The target is a blue (type 1) copper domain-containing protein from Hyphomicrobiales.

Target sequence: MVVIDQIDRMFDRKAVAMEKGDTLRFTNRDEFLHQIYVETDGFSFDSDEQAPGEVIDVTFPRQGDYEVRCGIHPRMSLAVSVE

Starting nanobody, numbered sequentially: QVQLQESGGGLVQAGGSLRLSCAASGYTDILHIMGWYRQAPGKEREFVAAIKRSGFATYADSVKGRFTISRDNAKNTVYLQMNSLKPEDTAVYYCAAYDRYRGSISYWGQGTQVTVSS

Computed backbone of the complex, before any changes:
Amino acid sequence: MVVIDQIDRMFDRKAVAMEKGDTLRFTNRDEFLHQIYVETDGFSFDSDEQAPGEVIDVTFPRQGDYEVRCGIHPRMSLAVSVE
Amino acid sequence: QVQLQESGGGLVQAGGSLRLSCAASGYTDILHIMGWYRQAPGKEREFVAAIKRSGFATYADSVKGRFTISRDNAKNTVYLQMNSLKPEDTAVYYCAAYDRYRGSISYWGQGTQVTVSS
């Protein structure tokens, strides 16, 4: 399991690498809503609203490169490499 | 424009149960996610549970399996069923709601005290 913080309208890193079947845990350390959103070839995930302090877990089903965005703050982006 | 009112707090022995309620009033059409937070003396406020209009719920790890959040959308009311209470659950519990169109705007109740004695 890898933890990714959301704070100051940013993910705490620009990229992360992981193995197939590993979980990303997204925190919300801001005092406002975030949203975990992924739309990559054949995989879609939408957490809906994520409250301050709520965690959202995402497991990627296949090898590949994914982009995670915040659905509320569209400039926020995290590159995910699944091996 | 939104008011939240908590109820159901009190004193209970360890292992006991309490049910908290949070009624929302005013312009509630803007609300989607609602939740519970708690703050113990000398500690930061922490997330407990949240629920969306769909009924999808999430929990802090410390309360999973013991607490259940639910909601009645017709009454604009959210509930927190707290079972197997422990002394470390002692805190003021706050209801919170968030504006679904402007996620930076939040509404909070005044809090309800939960005290768990050993």
């Amino acid at each position: 399991m890898v933890v990714i913080d959301q704070i100051d309208r940013m993910f705490d890193r620009k990229a992360v690498a992981m193995e197939k079947g590993d979980t990303l845990r997204f925190t919300n350390r801001d005092e406002f809503l975030h949203q975990i959103y992924v739309e990559t070839d054949g995989f879609s995930f939408d957490s809906d609203e994520q409250a301050p302090g709520e965690v959202i877990d995402v497991t990627f089903p296949r090898q590949g490169d994914y982009e995670v965005r915040c659905g509320i703050h569209p400039r926020m982006s995290l590159a995910v490499s699944v091996e | 424009q939104v008011q939240l009112q908590e109820s159901g707090g009190g004193l209970v022995q360890a292992g006991g149960s309490l049910r908290l309620s949070c009624a929302a009033s005013g312009y509630t059409d803007i609300l989607h996610i609602m939740g519970w937070y708690r703050q113990a003396p000398g500690k930061e406020r922490e997330f407990v549970a949240a629920i969306k209009r769909s009924g999808f719920a999430t929990y802090a790890d410390s309360v999973k399996g013991r607490f259940t959040i639910s909601r009645d959308n017709a009454k604009n009311t959210v509930y927190l069923q707290m079972n197997s209470l422990k002394p470390e659950d002692t805190a003021v519990y706050y209801c919170a709601a968030y504006d679904r169109y402007r996620g930076s705007i939040s509404y909070w109740g005044q809090g309800t005290q939960v005290t768990v004695s050993s």

All structures and effects on binding described here are computed, not measured.

## Positions 50 and 103

The first variant is A50->L + G103->S. The binder's A50 (CDR2) grazes target E54, and G103 (CDR3) forms a backbone-to-backbone hydrogen bond with target L33. Predicted binding is far worse than for the baseline, the best design so far. No reliable pose emerges; either larger side chain may crowd the interface.

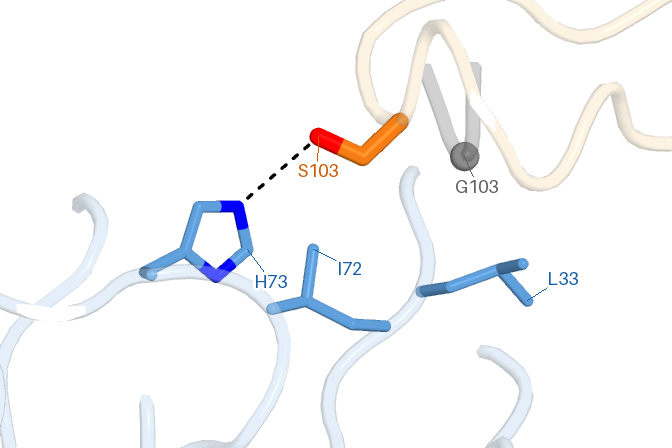
G103->S near target L33, I72 and H73, with the old side chain gray, the new one orange and target residues blue. Only one of the repeated predictions is pictured each time, with dashes for its possible hydrogen bonds; the description keeps to bonds found in a majority of the models.

## Positions 58 and 98

In T58->V + Y98->R, the CDR2 threonine packs against and hydrogen-bonds to target E54, while the CDR3 tyrosine rests on target L33 and P52. Once these edits are made, the binder is expected to grip far more loosely. Its placement becomes uncertain, perhaps because valine cannot hydrogen-bond to the glutamate or because arginine suits a nonpolar patch poorly.

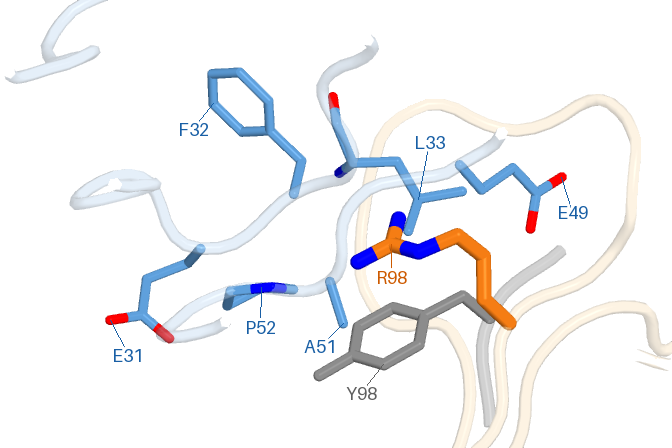
Y98->R, overlaid on the baseline pose, near target L33 and P52.

## Positions 98 and 100

Y98->D + R100->N replaces the same tyrosine and a CDR3 arginine that only brushes target E49. The edits make modelled binding far worse, with no dependable pose. Both shift the loop's charge toward negative, plausibly a liability against this acidic surface.

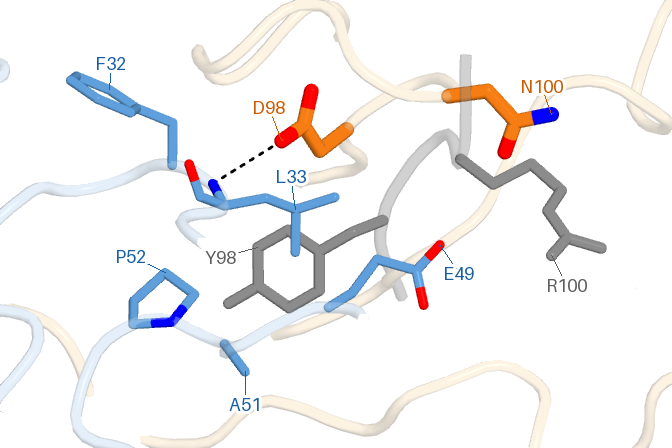
Y98->D + R100->N near target L33, E49 and P52.

## Position 98

Y98->Q alone removes the ring lying on target L33 and P52. For this variant, the predicted interface is far weaker, and the binder finds no settled position. Since glutamine is neutral, lost aromatic packing probably suffices to explain this, and could account for both earlier Y98 results.

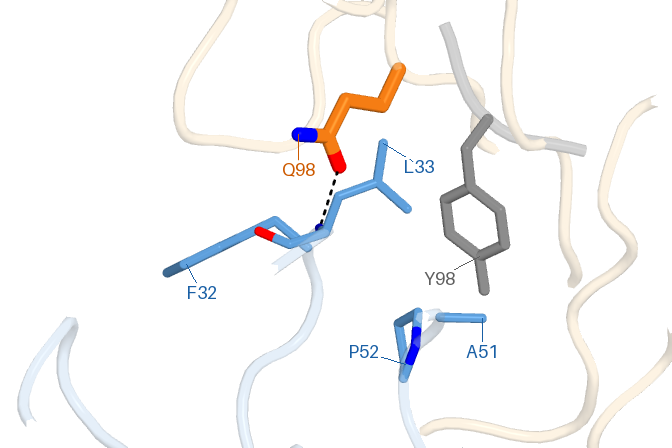
Y98->Q near target L33 and P52.

## Positions 58 and 103

T58->V + G103->R alters the threonine bonded to target E54 and the glycine bonded to target L33. With both in place, the computed grip is far looser and the pose unresolved. Arginine may not fit where the two backbones meet, but its effect cannot be separated from the valine's.

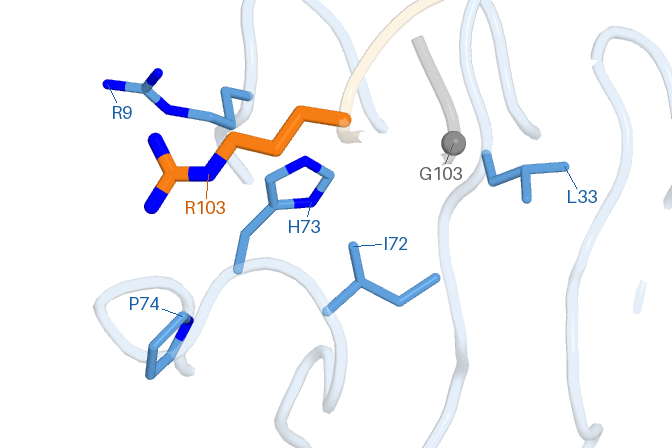
G103->R near target L33, I72 and H73.

## Positions 32 and 52

In H32->N + K52->L, the CDR1 histidine hydrogen-bonds to target D48 and leans on E49. The CDR2 lysine touches both, bonds to the backbone of target E49 and forms a salt bridge with target E54. The edits make predicted binding far worse, leaving no credible pose. Leucine can supply neither of lysine's polar interactions, although the histidine's loss may also matter.

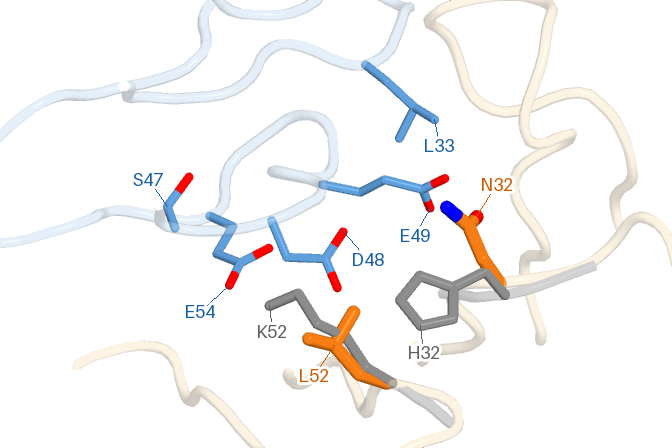
H32->N + K52->L, overlaid on the baseline pose, near target D48, E49 and E54.

## Position 100

R100->L replaces the arginine at the edge of target E49. For this variant, the interface is predicted to be weaker. Leucine packs against that glutamate, but the binder's H32 loses its hydrogen bond to target D48. Positive charge seems more useful here than added nonpolar contact.

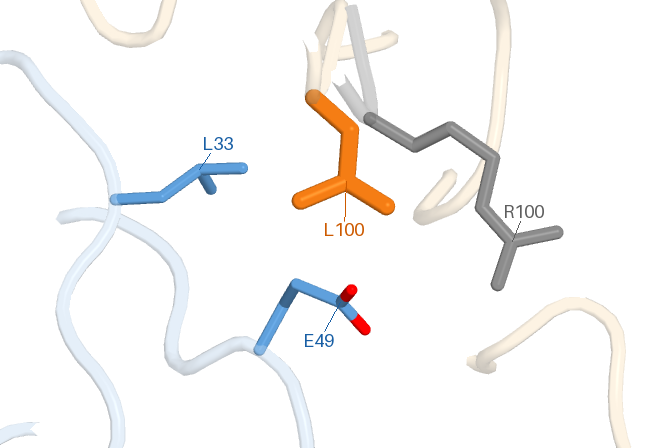
R100->L near target L33 and E49.

## Position 58

T58->V alone exchanges the hydroxyl of the threonine bonded to target E54 for a methyl group. Once it is made, the binder is expected to hold far more loosely, and it cannot be placed with confidence. The two residues are similar in shape, which points to the hydrogen bond as the missing element. This edit could by itself explain both earlier pairs containing it.

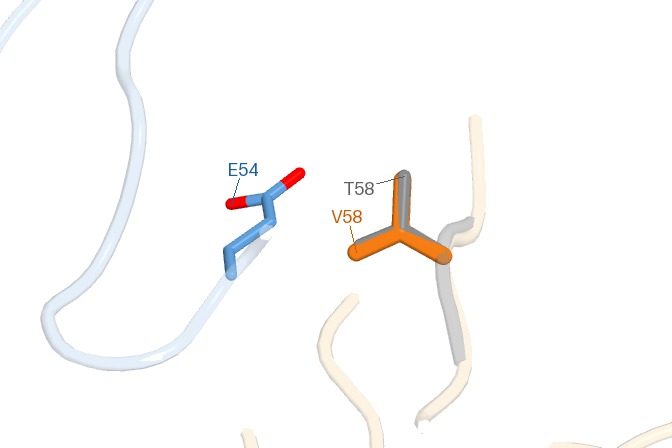
T58->V, overlaid on the baseline pose, beside target E54.

## Positions 98 and 103

Y98->D + G103->Y changes two CDR3 residues that contact target L33, the tyrosine also covering P52. The pair makes computed binding far worse, with no trustworthy pose. A ring at binder position 103 apparently cannot compensate for the one removed, and may itself be too bulky.

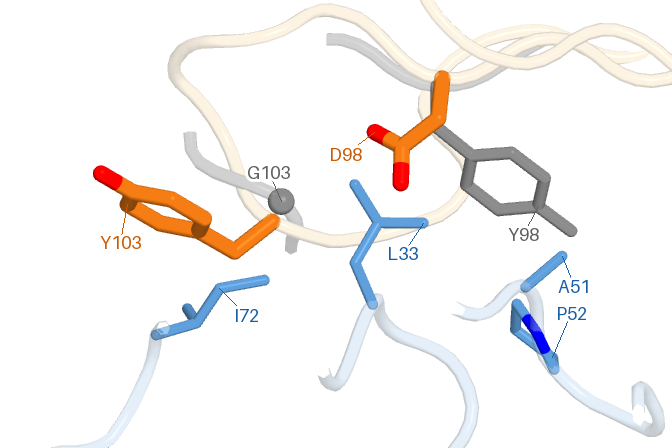
Y98->D + G103->Y, overlaid on the baseline pose, near target L33, P52 and I72.

## Positions 32 and 100

H32->D + R100->E replaces the histidine contacting target D48 and E49 and the arginine grazing E49. For this variant, modelled binding is far poorer and no clear pose forms. Repulsion is a likely cause, as two new carboxylates would face an acidic target loop.

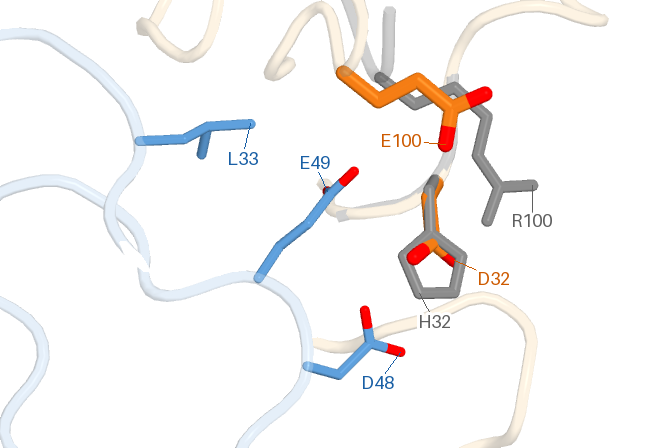
H32->D + R100->E, overlaid on the baseline pose, near target D48 and E49.

## Positions 32 and 58

H32->S + T58->V edits the hydrogen-bond partners of target D48 and E54, respectively. After these edits, the predicted hold is far looser and the binder's position indeterminate. The valine does as much alone, so little can be learned about the serine.

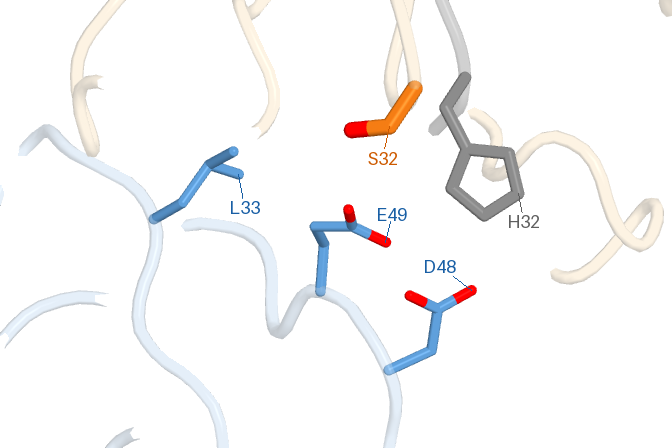
H32->S near target L33, D48 and E49.

## Positions 58 and 99

T58->N + D99->E changes the threonine bonded to target E54 and a CDR3 aspartate in marginal contact with target L33. The edits improve predicted binding, and both enter the baseline. The binder's N58 retains the packing and hydrogen bond with target E54 and adds a bond to the backbone of target V55. Binder E99 remains peripheral, while binder I33 now packs against target L33. The amide's extra bond is a plausible explanation, though neither edit is tested alone.

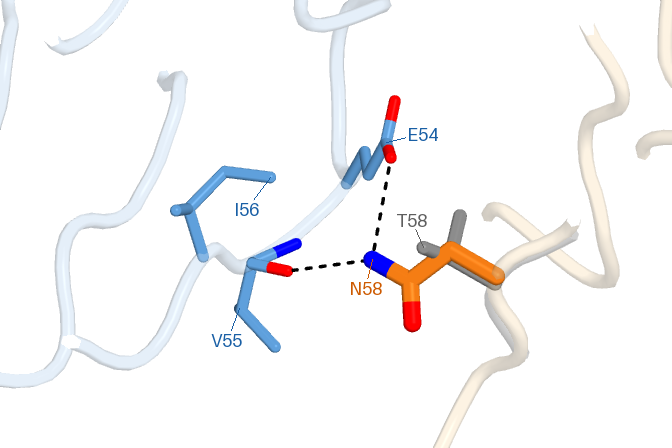
T58->N near target E54, V55 and I56.

## Position 33

I33->V shortens a CDR1 side chain that lies against target L33, E49 and A51. For this variant, the interface is predicted to be stronger, and it becomes the baseline. Valine gives up only the contact with target A51. Meanwhile, binder R100 gains a hydrogen bond to the backbone of target G71, and binder Y101 meets target I72. The smaller residue may let CDR3 settle closer.

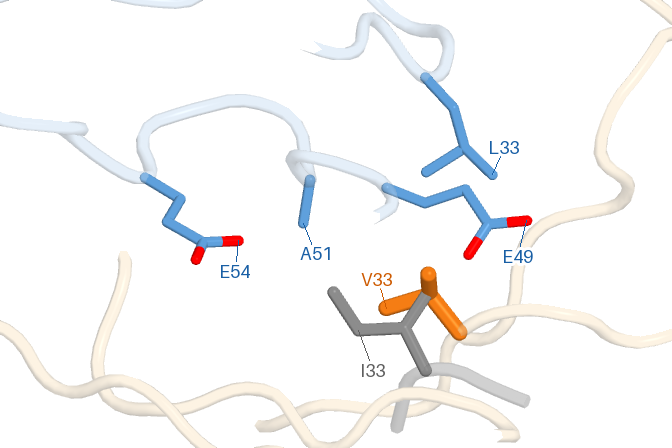
I33->V near target L33, E49 and A51.

## Positions 52 and 54

K52->R + S54->L falls within CDR2. The lysine touches target D48, bonds to the E49 backbone and pairs with target E54; the serine hydrogen-bonds to target D48. Once these edits are made, the expected grip is looser than the baseline's. Arginine preserves the lysine's interactions and also packs on target E49, but leucine makes no lasting contact, and binder H32 loses its packing against E49. The lost serine bond is the likelier cause.

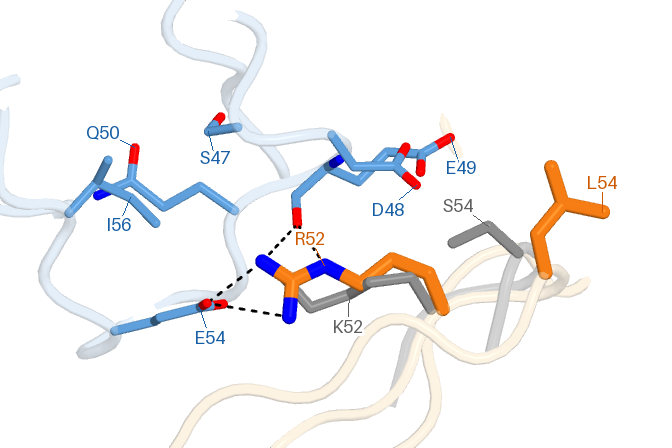
K52->R + S54->L near target D48, E49 and E54.

## Positions 50 and 99

A50->N + E99->S replaces an alanine skimming target A51 and E54 and a glutamate skimming target L33. The edits leave predicted binding about the same, and neither is kept. Binder N50 hydrogen-bonds to target E54, S99 stays peripheral, and binder Y98, R100 and S104 gain packing on target A51, E49 and F32, respectively. However, the binder's contacts with target G71 and I72 disappear, as does that of V33 with target L33. Gains and losses seem to cancel.

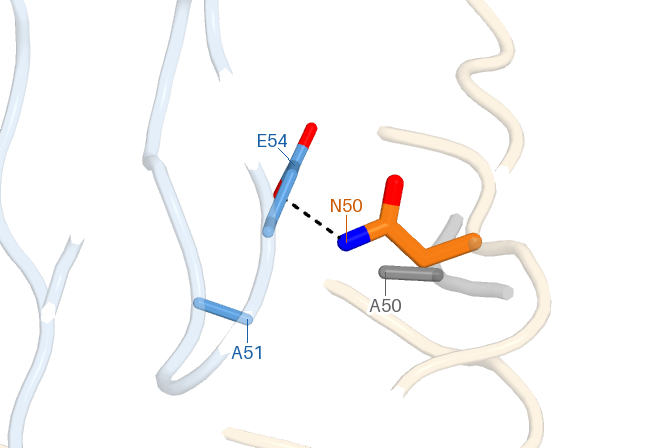
A50->N near target A51 and E54.

## Positions 52 and 56

K52->R + F56->S changes the lysine engaging target D48, E49 and E54, along with a CDR2 phenylalanine that scarcely reaches target S47 and D48. For this variant, modelled binding is better, and both edits join the baseline. Arginine maintains the lysine's contacts and serine adds a hydrogen bond to target D48, although binder H32 again loses its packing on target E49. Both this pair and the one with S54->L contain arginine, so their contrast suggests that hydroxyls beside target D48 matter.

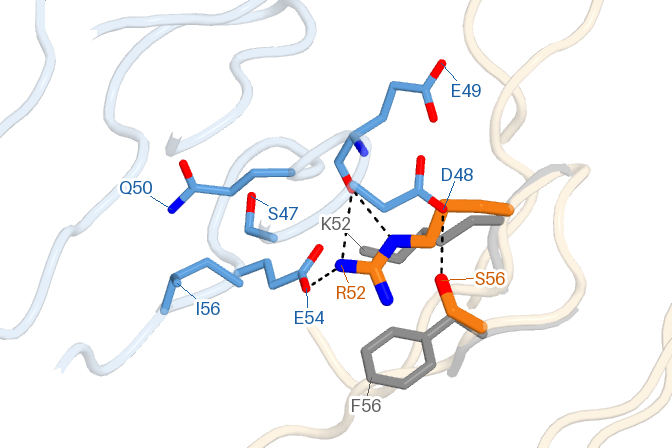
K52->R + F56->S near target S47, D48, E49 and E54.

## Positions 98 and 100 revisited

Y98->D + R100->Q replaces the tyrosine on target L33 and P52 and a now extensively engaged arginine. The latter forms a salt bridge with target E49, hydrogen-bonds to Q35 and the G71 backbone, and packs against I72. The edits make predicted binding far worse, and the baseline stands. Aspartate keeps contact with target L33 but loses P52, while glutamine only grazes target L33, E49 and I72. Both losses probably contribute.

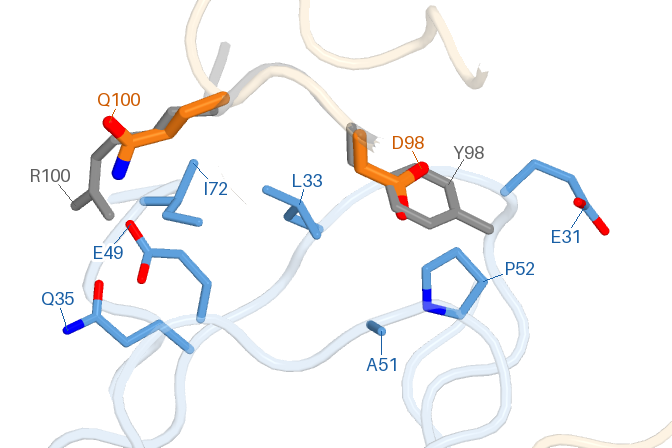
Y98->D + R100->Q near target L33, Q35, E49, P52 and I72.

## What the target favors

The best design carries I33->V + K52->R + F56->S + T58->N + D99->E. It has a confidently modelled interface and is predicted to bind far better than the starting nanobody.

Final sequence: QVQLQESGGGLVQAGGSLRLSCAASGYTDILHVMGWYRQAPGKEREFVAAIRRSGSANYADSVKGRFTISRDNAKNTVYLQMNSLKPEDTAVYYCAAYERYRGSISYWGQGTQVTVSS

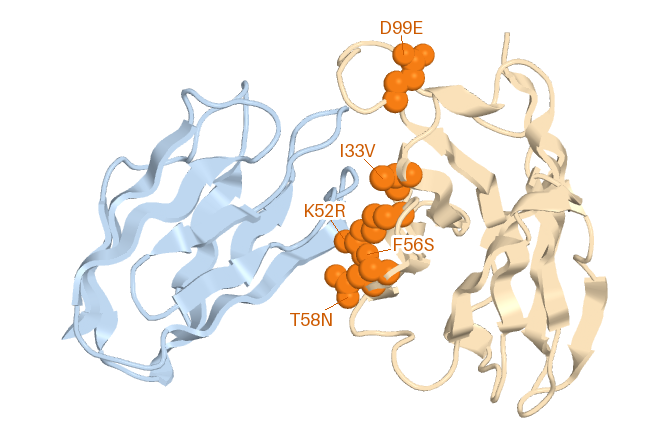
The final complex, with the target pale blue, the binder pale orange and side chains that differ from the start as orange spheres.

The predictions favor hydrogen-bond donors and positive charges facing the target's acidic D48, E49 and E54. In the binder, these are serines at 54 and 56, H32, arginines at 52 and 100, and asparagine at 58, which also reaches the target backbone. Nonpolar contact comes from aromatic Y98 on target L33 and P52, a compact valine at binder position 33, and Y101 on target I72. In the framework, whose contribution is untested, Y37 meets target P52, F47 lies on target G53 and E54, and D61 pairs with target R25.

The predictions argue most directly against removing the ring at binder position 98, or placing nonpolar side chains at 58 or 100. Leucine at 52 or 54, acids at 32 or 100, and replacements for G103 also appear unfavorable, although each is seen only alongside another edit.